Engineer: A lone histidine sits among the helices, strands and loops of this site on a BON domain-containing protein from Actinomycetota.

The target sequence is: MSDMANTAIDDRASAERVREHADELRAAAHEIGVTDVRLLDNGVVVVHSDDPGYRHVIALVGRARDIVGSYVHVITDDVPAAVGAPPL

The starting nanobody, numbered sequentially along the chain, is: DVQLVESGGGSVQAGGSLRLSCAASGKTFSIATMGWFRQAPGKEREGVAAGSRIDGSTYYADSVKGRFTVSLDNAENTVYLQMNSLKPEDTALYYCAASRIVGSPVLEPDFYKYWGQGTQVTVSS

Analyst: All structures and binding effects here are computed by a model, not measured.

Engineer: Binder K113, in CDR3, forms a salt bridge with target D78. Is binding preserved in the K113L candidate?

Analyst: No, predicted binding is greatly reduced, and no reliable pose emerges. Leucine cannot pair with the aspartate's charge, which likely explains the loss.

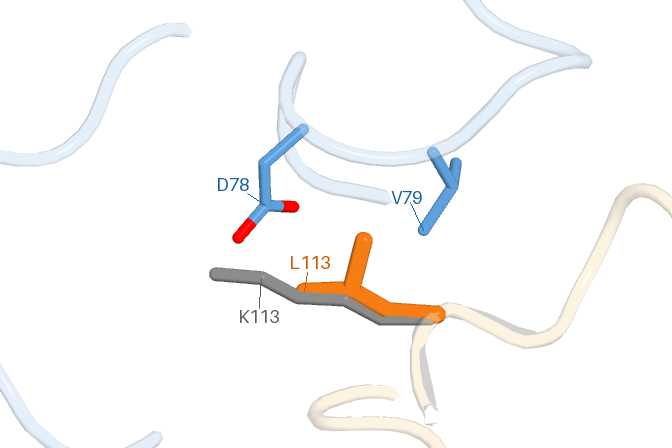
K113L overlaid on the parent's pose near target D78 and V79, with the old side chain gray, the new one orange and target residues blue. The close-ups each come from a single predicted structure, whose polar contacts are dashed; the description keeps to bonds found in a majority of the models.

Engineer: S104 in CDR3 rests against target I9. Is S104P a good idea or a bad one?

Analyst: A good one: predicted affinity rises, and this becomes the parent. Proline lies against target Y71, while binder I54 loses target I58. The ring may stiffen the loop in a useful shape.

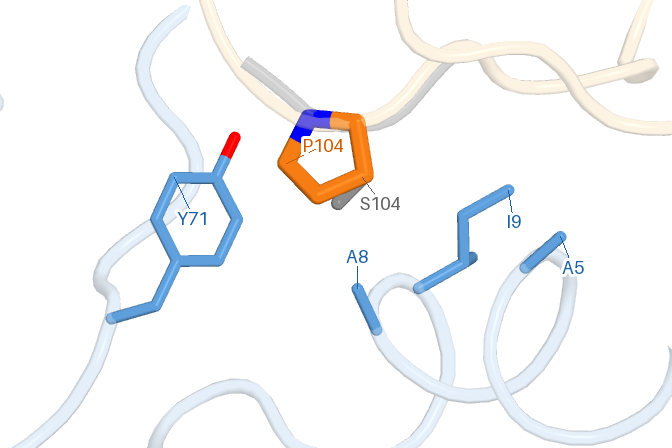
S104P with target A5, A8, I9 and Y71.

Engineer: In CDR3, I101 grazes target H73 and P105 grazes target I9. True or false: with I101L and P105W, the nanobody no longer binds as well as the parent.

Analyst: False; it is predicted to bind better, and both edits carry forward. L101 meets target H73, and W105 covers target I9, R12 and H73. Binder V102 gains a backbone hydrogen bond to target Y71, though contacts with target Y54 and V44 are lost by binder V102 and F111 respectively. The broad indole plausibly buries more surface, but this candidate cannot separate the edits.

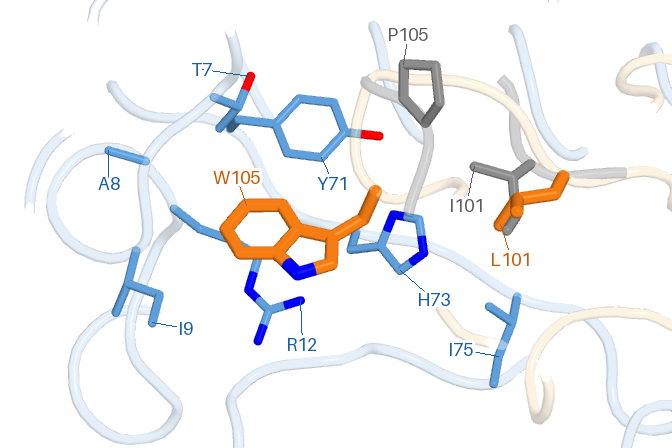
I101L and P105W with target I9, R12, Y71 and H73.

Engineer: I54 in CDR2 touches target Y54 and I58. D110 in CDR3 touches target P80 and A81, with a backbone hydrogen bond to the latter. What is the effect of I54L with D110N?

Analyst: Positive, as modelled, making this the parent. Both positions keep their contacts. Binder Y59 gains target A5 and binder P104 gains target A5 and A8, while the recent L101 contact and V102 hydrogen bond fade. The contacts don't reveal which edit helps or why.

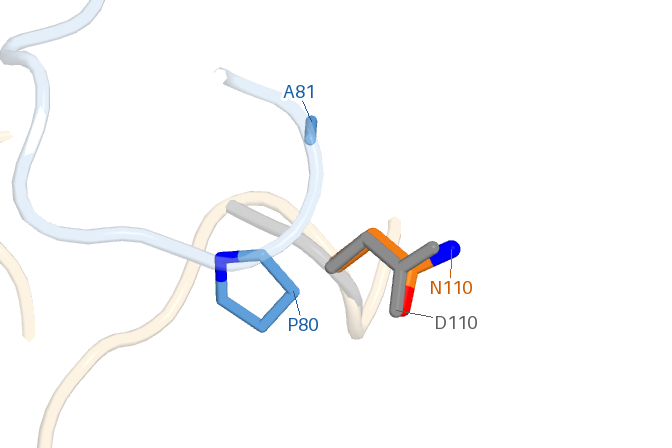
D110N with target P80 and A81.

Engineer: Binder N110 holds target P80 and A81, while binder Y112 only brushes target V79 and P80. Is the candidate with N110K and Y112D a better binder than the parent?

Analyst: No, it is predicted to be far poorer, with no dependable pose. The new charges or the missing aromatic ring may unsettle CDR3.

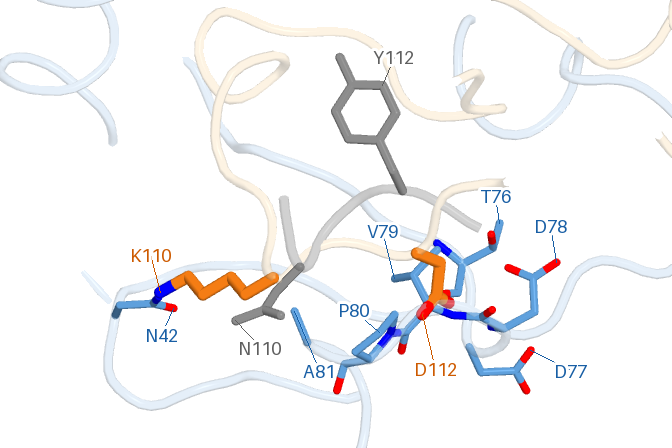
N110K and Y112D overlaid on the parent's pose near target D78, V79, P80 and A81.

Engineer: Binder P104 contacts target A5, A8 and Y71, and binder K113 still pairs with target D78. Does binding survive P104F with K113L?

Analyst: No, computed binding falls sharply. F104 shifts to target I9 and R12, and L113 touches target D78 without a salt bridge. K113L is damaging alone in the starting design, so phenylalanine's share is unclear.

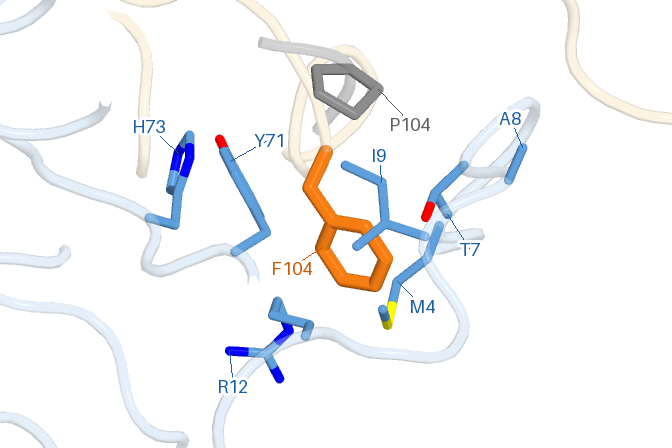
P104F with target A8, I9, R12 and Y71.

Engineer: Binder W105 now lies against target I9, R12, V44 and H73, with a backbone hydrogen bond to target Y71. Is the reversion W105P a good or bad idea?

Analyst: Bad; predicted binding drops steeply. Proline makes no lasting target contact. This edit isolates the tryptophan, whose large face seems to tie several parts of the site together.

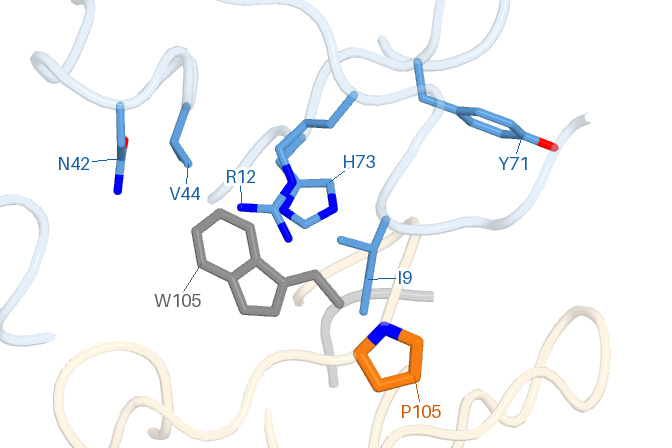
W105P with target I9, R12, V44 and H73.

Engineer: In CDR3, S99 skims target V79, and F111 sits against target H73, I75 and A81. True or false: S99N with F111W binds less well than the parent.

Analyst: True, far less well in the prediction, and its placement is uncertain. Tryptophan may be too large there, though asparagine could also disturb the loop.

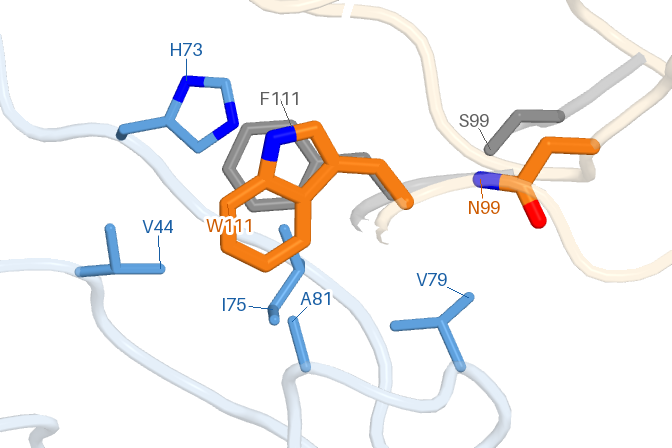
S99N and F111W with target H73, I75, V79 and A81.

Engineer: Binder R100 pairs with target D78, touches target Y54 and hydrogen-bonds to the target backbone at D51 and G53. Binder V102 meets target V57, I58 and V61. A verdict on R100Y with V102F?

Analyst: Negative, strongly so in the model, which finds no convincing pose. Tyrosine gives up the charge, and phenylalanine may crowd the target helix. Either could be responsible.

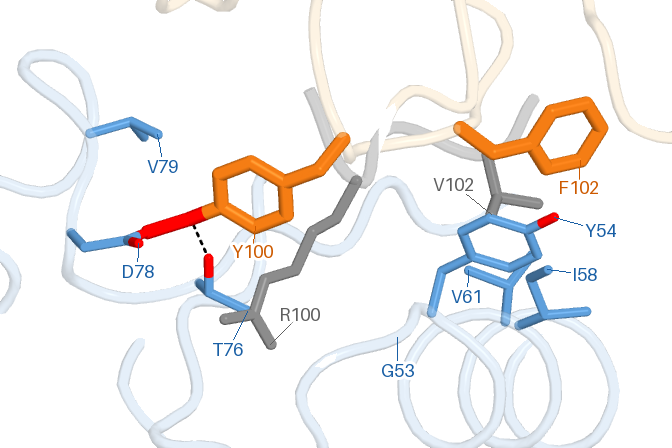
R100Y and V102F with target Y54, I58, V61 and D78.

Engineer: Binder P104 rests on target A5, A8 and Y71, and binder F111 on target H73, I75 and A81. Does P104H with F111L beat the parent?

Analyst: No, it is expected to bind much more poorly. H104 keeps only target Y71, and L111 only target I75. Thinner packing at both positions is a likely cause.

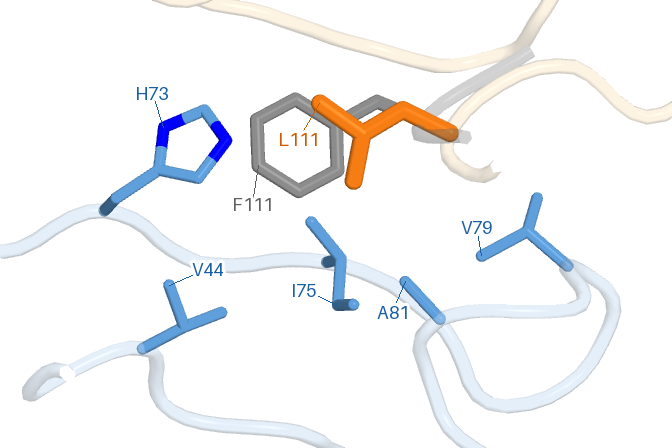
F111L with target V44, H73, I75 and A81.

Engineer: Y59 in CDR2 touches target A5, beside binder P104 on target A5, A8 and Y71. Is binding preserved with Y59F and P104T?

Analyst: Yes, predicted binding is essentially preserved, and the parent stays. F59 just grazes target N6, while T104 touches target A8 and makes a backbone hydrogen bond to target Y71. New contacts, including those of binder L101 and W105 with target H73, may offset the losses.

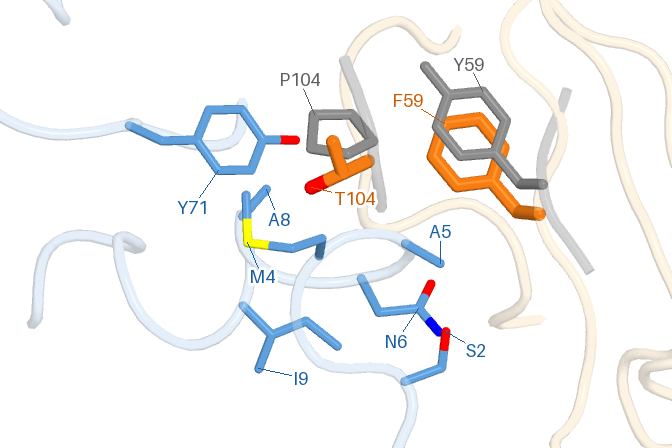
Y59F and P104T with target A5, N6, A8 and Y71.

Engineer: In CDR1, F29 leans on target P52 and A32 on target Y54. F29L with A32I: good idea or bad?

Analyst: Bad; modelled binding drops a long way. L29 leaves target P52, I32 stays on target Y54, and binder V102 loses target V57 and V61. Lost aromatic packing or added bulk may shift the nanobody.

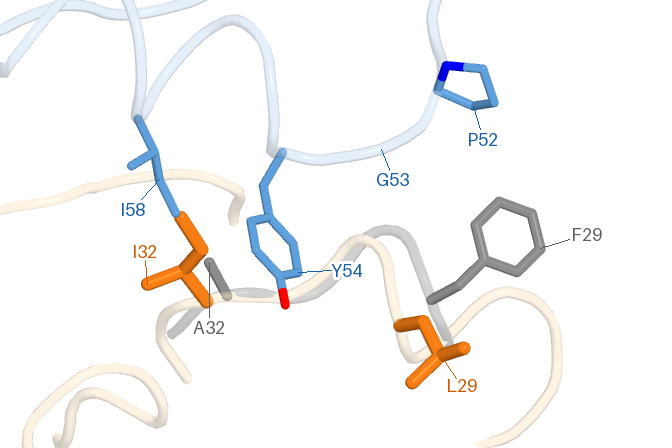
F29L and A32I with target P52, Y54 and I58.

Engineer: Binder L101 has only glancing contact with target H73 and I75. True or false: L101Y weakens binding.

Analyst: True, and the predicted loss is large. Tyrosine hydrogen-bonds to target H73 and touches target I75, but binder V102 loses target V61 and binder P104 loses target A5 and A8. The local gain apparently displaces its neighbors.

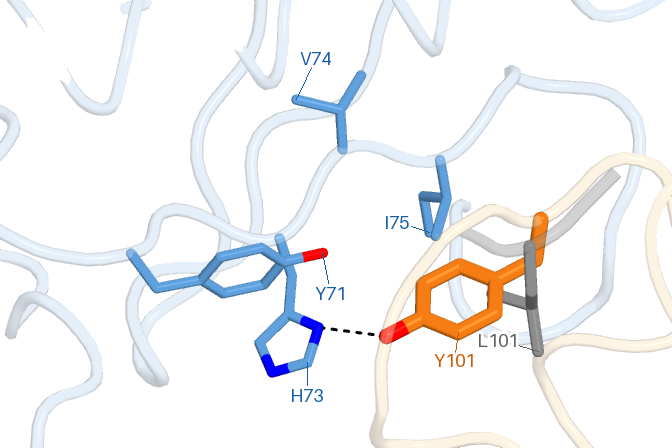
L101Y with target Y71, H73 and I75.

Engineer: What does P104I do, replacing the proline against target A5, A8 and Y71?

Analyst: Neutral, by prediction, so the parent stands. Isoleucine touches target A8, I9 and Y71, with a backbone hydrogen bond to the tyrosine. That may balance binder V102 losing target V61.

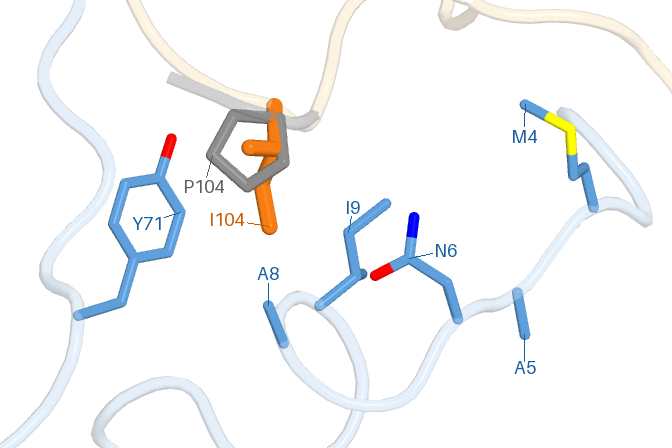
P104I with target A5, A8, I9 and Y71.

Engineer: Binder V102 nestles against target V57, I58 and V61. Is V102M the better binder?

Analyst: No, it is computed to be much poorer. Of those partners methionine keeps only I58, although it adds a backbone hydrogen bond to target H73. This helix face probably suits a short, branched side chain.

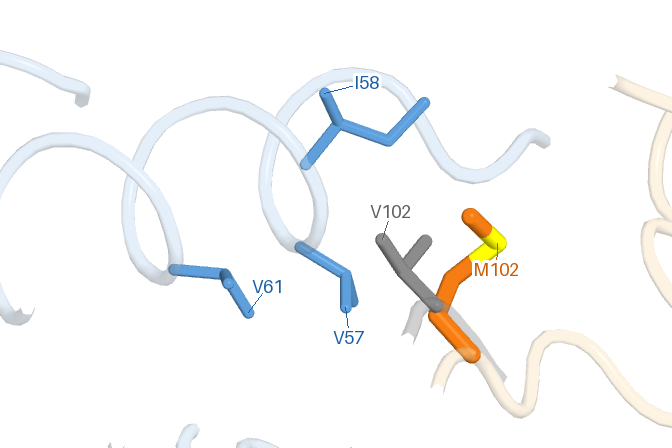
V102M with target V57, I58 and V61.

Engineer: Binder A32 abuts target Y54. Is binding retained with A32W?

Analyst: No, predicted binding is severely reduced, without a trustworthy pose. There is probably too little room for an indole beside that tyrosine.

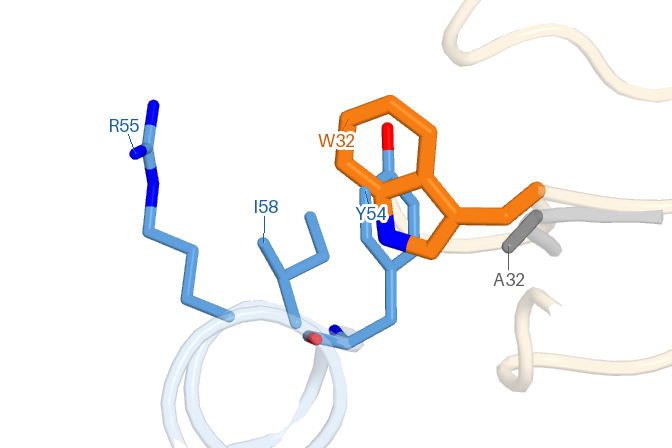
A32W overlaid on the parent's pose near target Y54, R55 and I58.

Engineer: S30 in CDR1 scarcely reaches target P52, G53 and Y54. Is S30A a good or bad idea?

Analyst: Neither, really. Predicted binding holds steady, and the parent is kept. Alanine makes the same faint contacts, suggesting the hydroxyl contributes little.

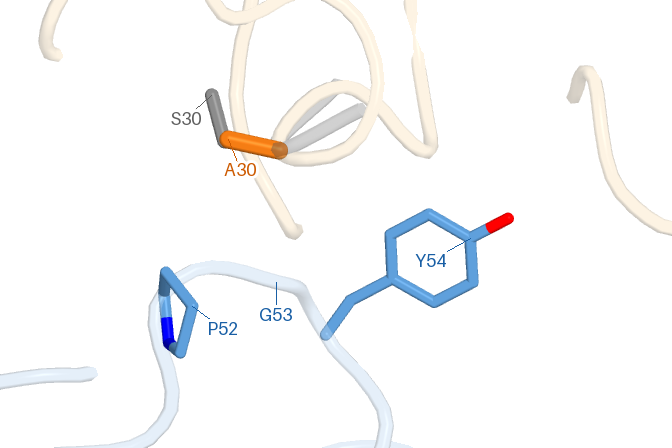
S30A with target P52, G53 and Y54.

Engineer: Binder I31 brushes target Y54, and binder P104 sits on target A5, A8 and Y71. True or false: I31A with P104L falls short of the parent.

Analyst: True, far short in predicted binding. A31 still brushes target Y54, and L104 reaches target A8, I9, Y71 and H73. However, binder F29, V102 and F111 lose target P52, V61 and H73 respectively. Either edit may shift the pose.

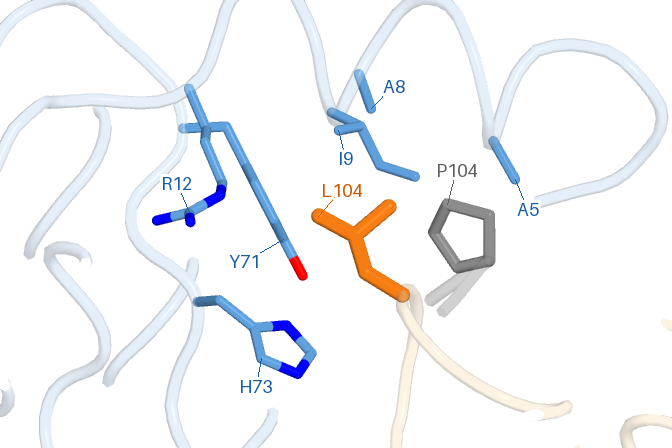
P104L, with the old binder laid onto the new pose, near target A8, I9, Y71 and H73.

Engineer: Which design is best overall?

Analyst: The one carrying I54L, I101L, S104P, P105W and D110N. It is predicted to bind far better than the start, with a confidently modelled interface.

Its sequence is: DVQLVESGGGSVQAGGSLRLSCAASGKTFSIATMGWFRQAPGKEREGVAAGSRLDGSTYYADSVKGRFTVSLDNAENTVYLQMNSLKPEDTALYYCAASRLVGPWVLEPNFYKYWGQGTQVTVSS

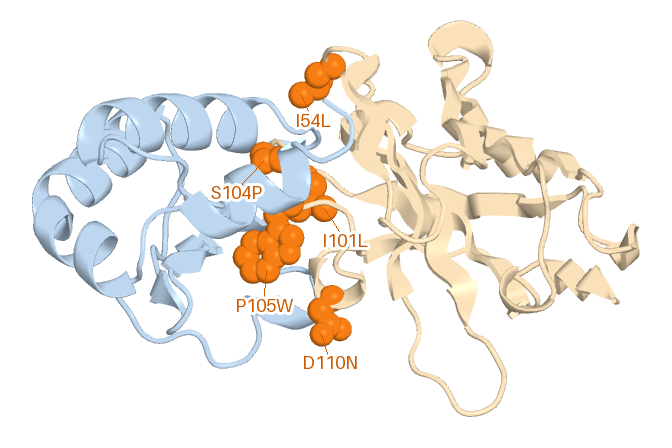
The final complex, with the target pale blue, the binder pale orange and side chains that differ from the start as orange spheres.

Engineer: What does this target want from a binder?

Analyst: The predictions favor an interface carried by CDR3. That means tryptophan at binder position 105 across target I9, R12, V44 and H73, compact valine at 102 against the target helix, and phenylalanine at 111 beside target H73 and I75. Binder R100 and K113 supply positive charge to target D78. Proline beats serine at binder position 104, where isoleucine does about as well, as does threonine alongside Y59F.

Around that core, binder F29 covers target P52, small A32 and hydrophobic L54 on the binder meet target Y54, and framework K65 pairs with target D3. The predictions argue against removing the charge at binder position 113 or adding bulk at 32, 101 or 102, and they suggest that a new contact is worth little if it costs the neighboring residues theirs.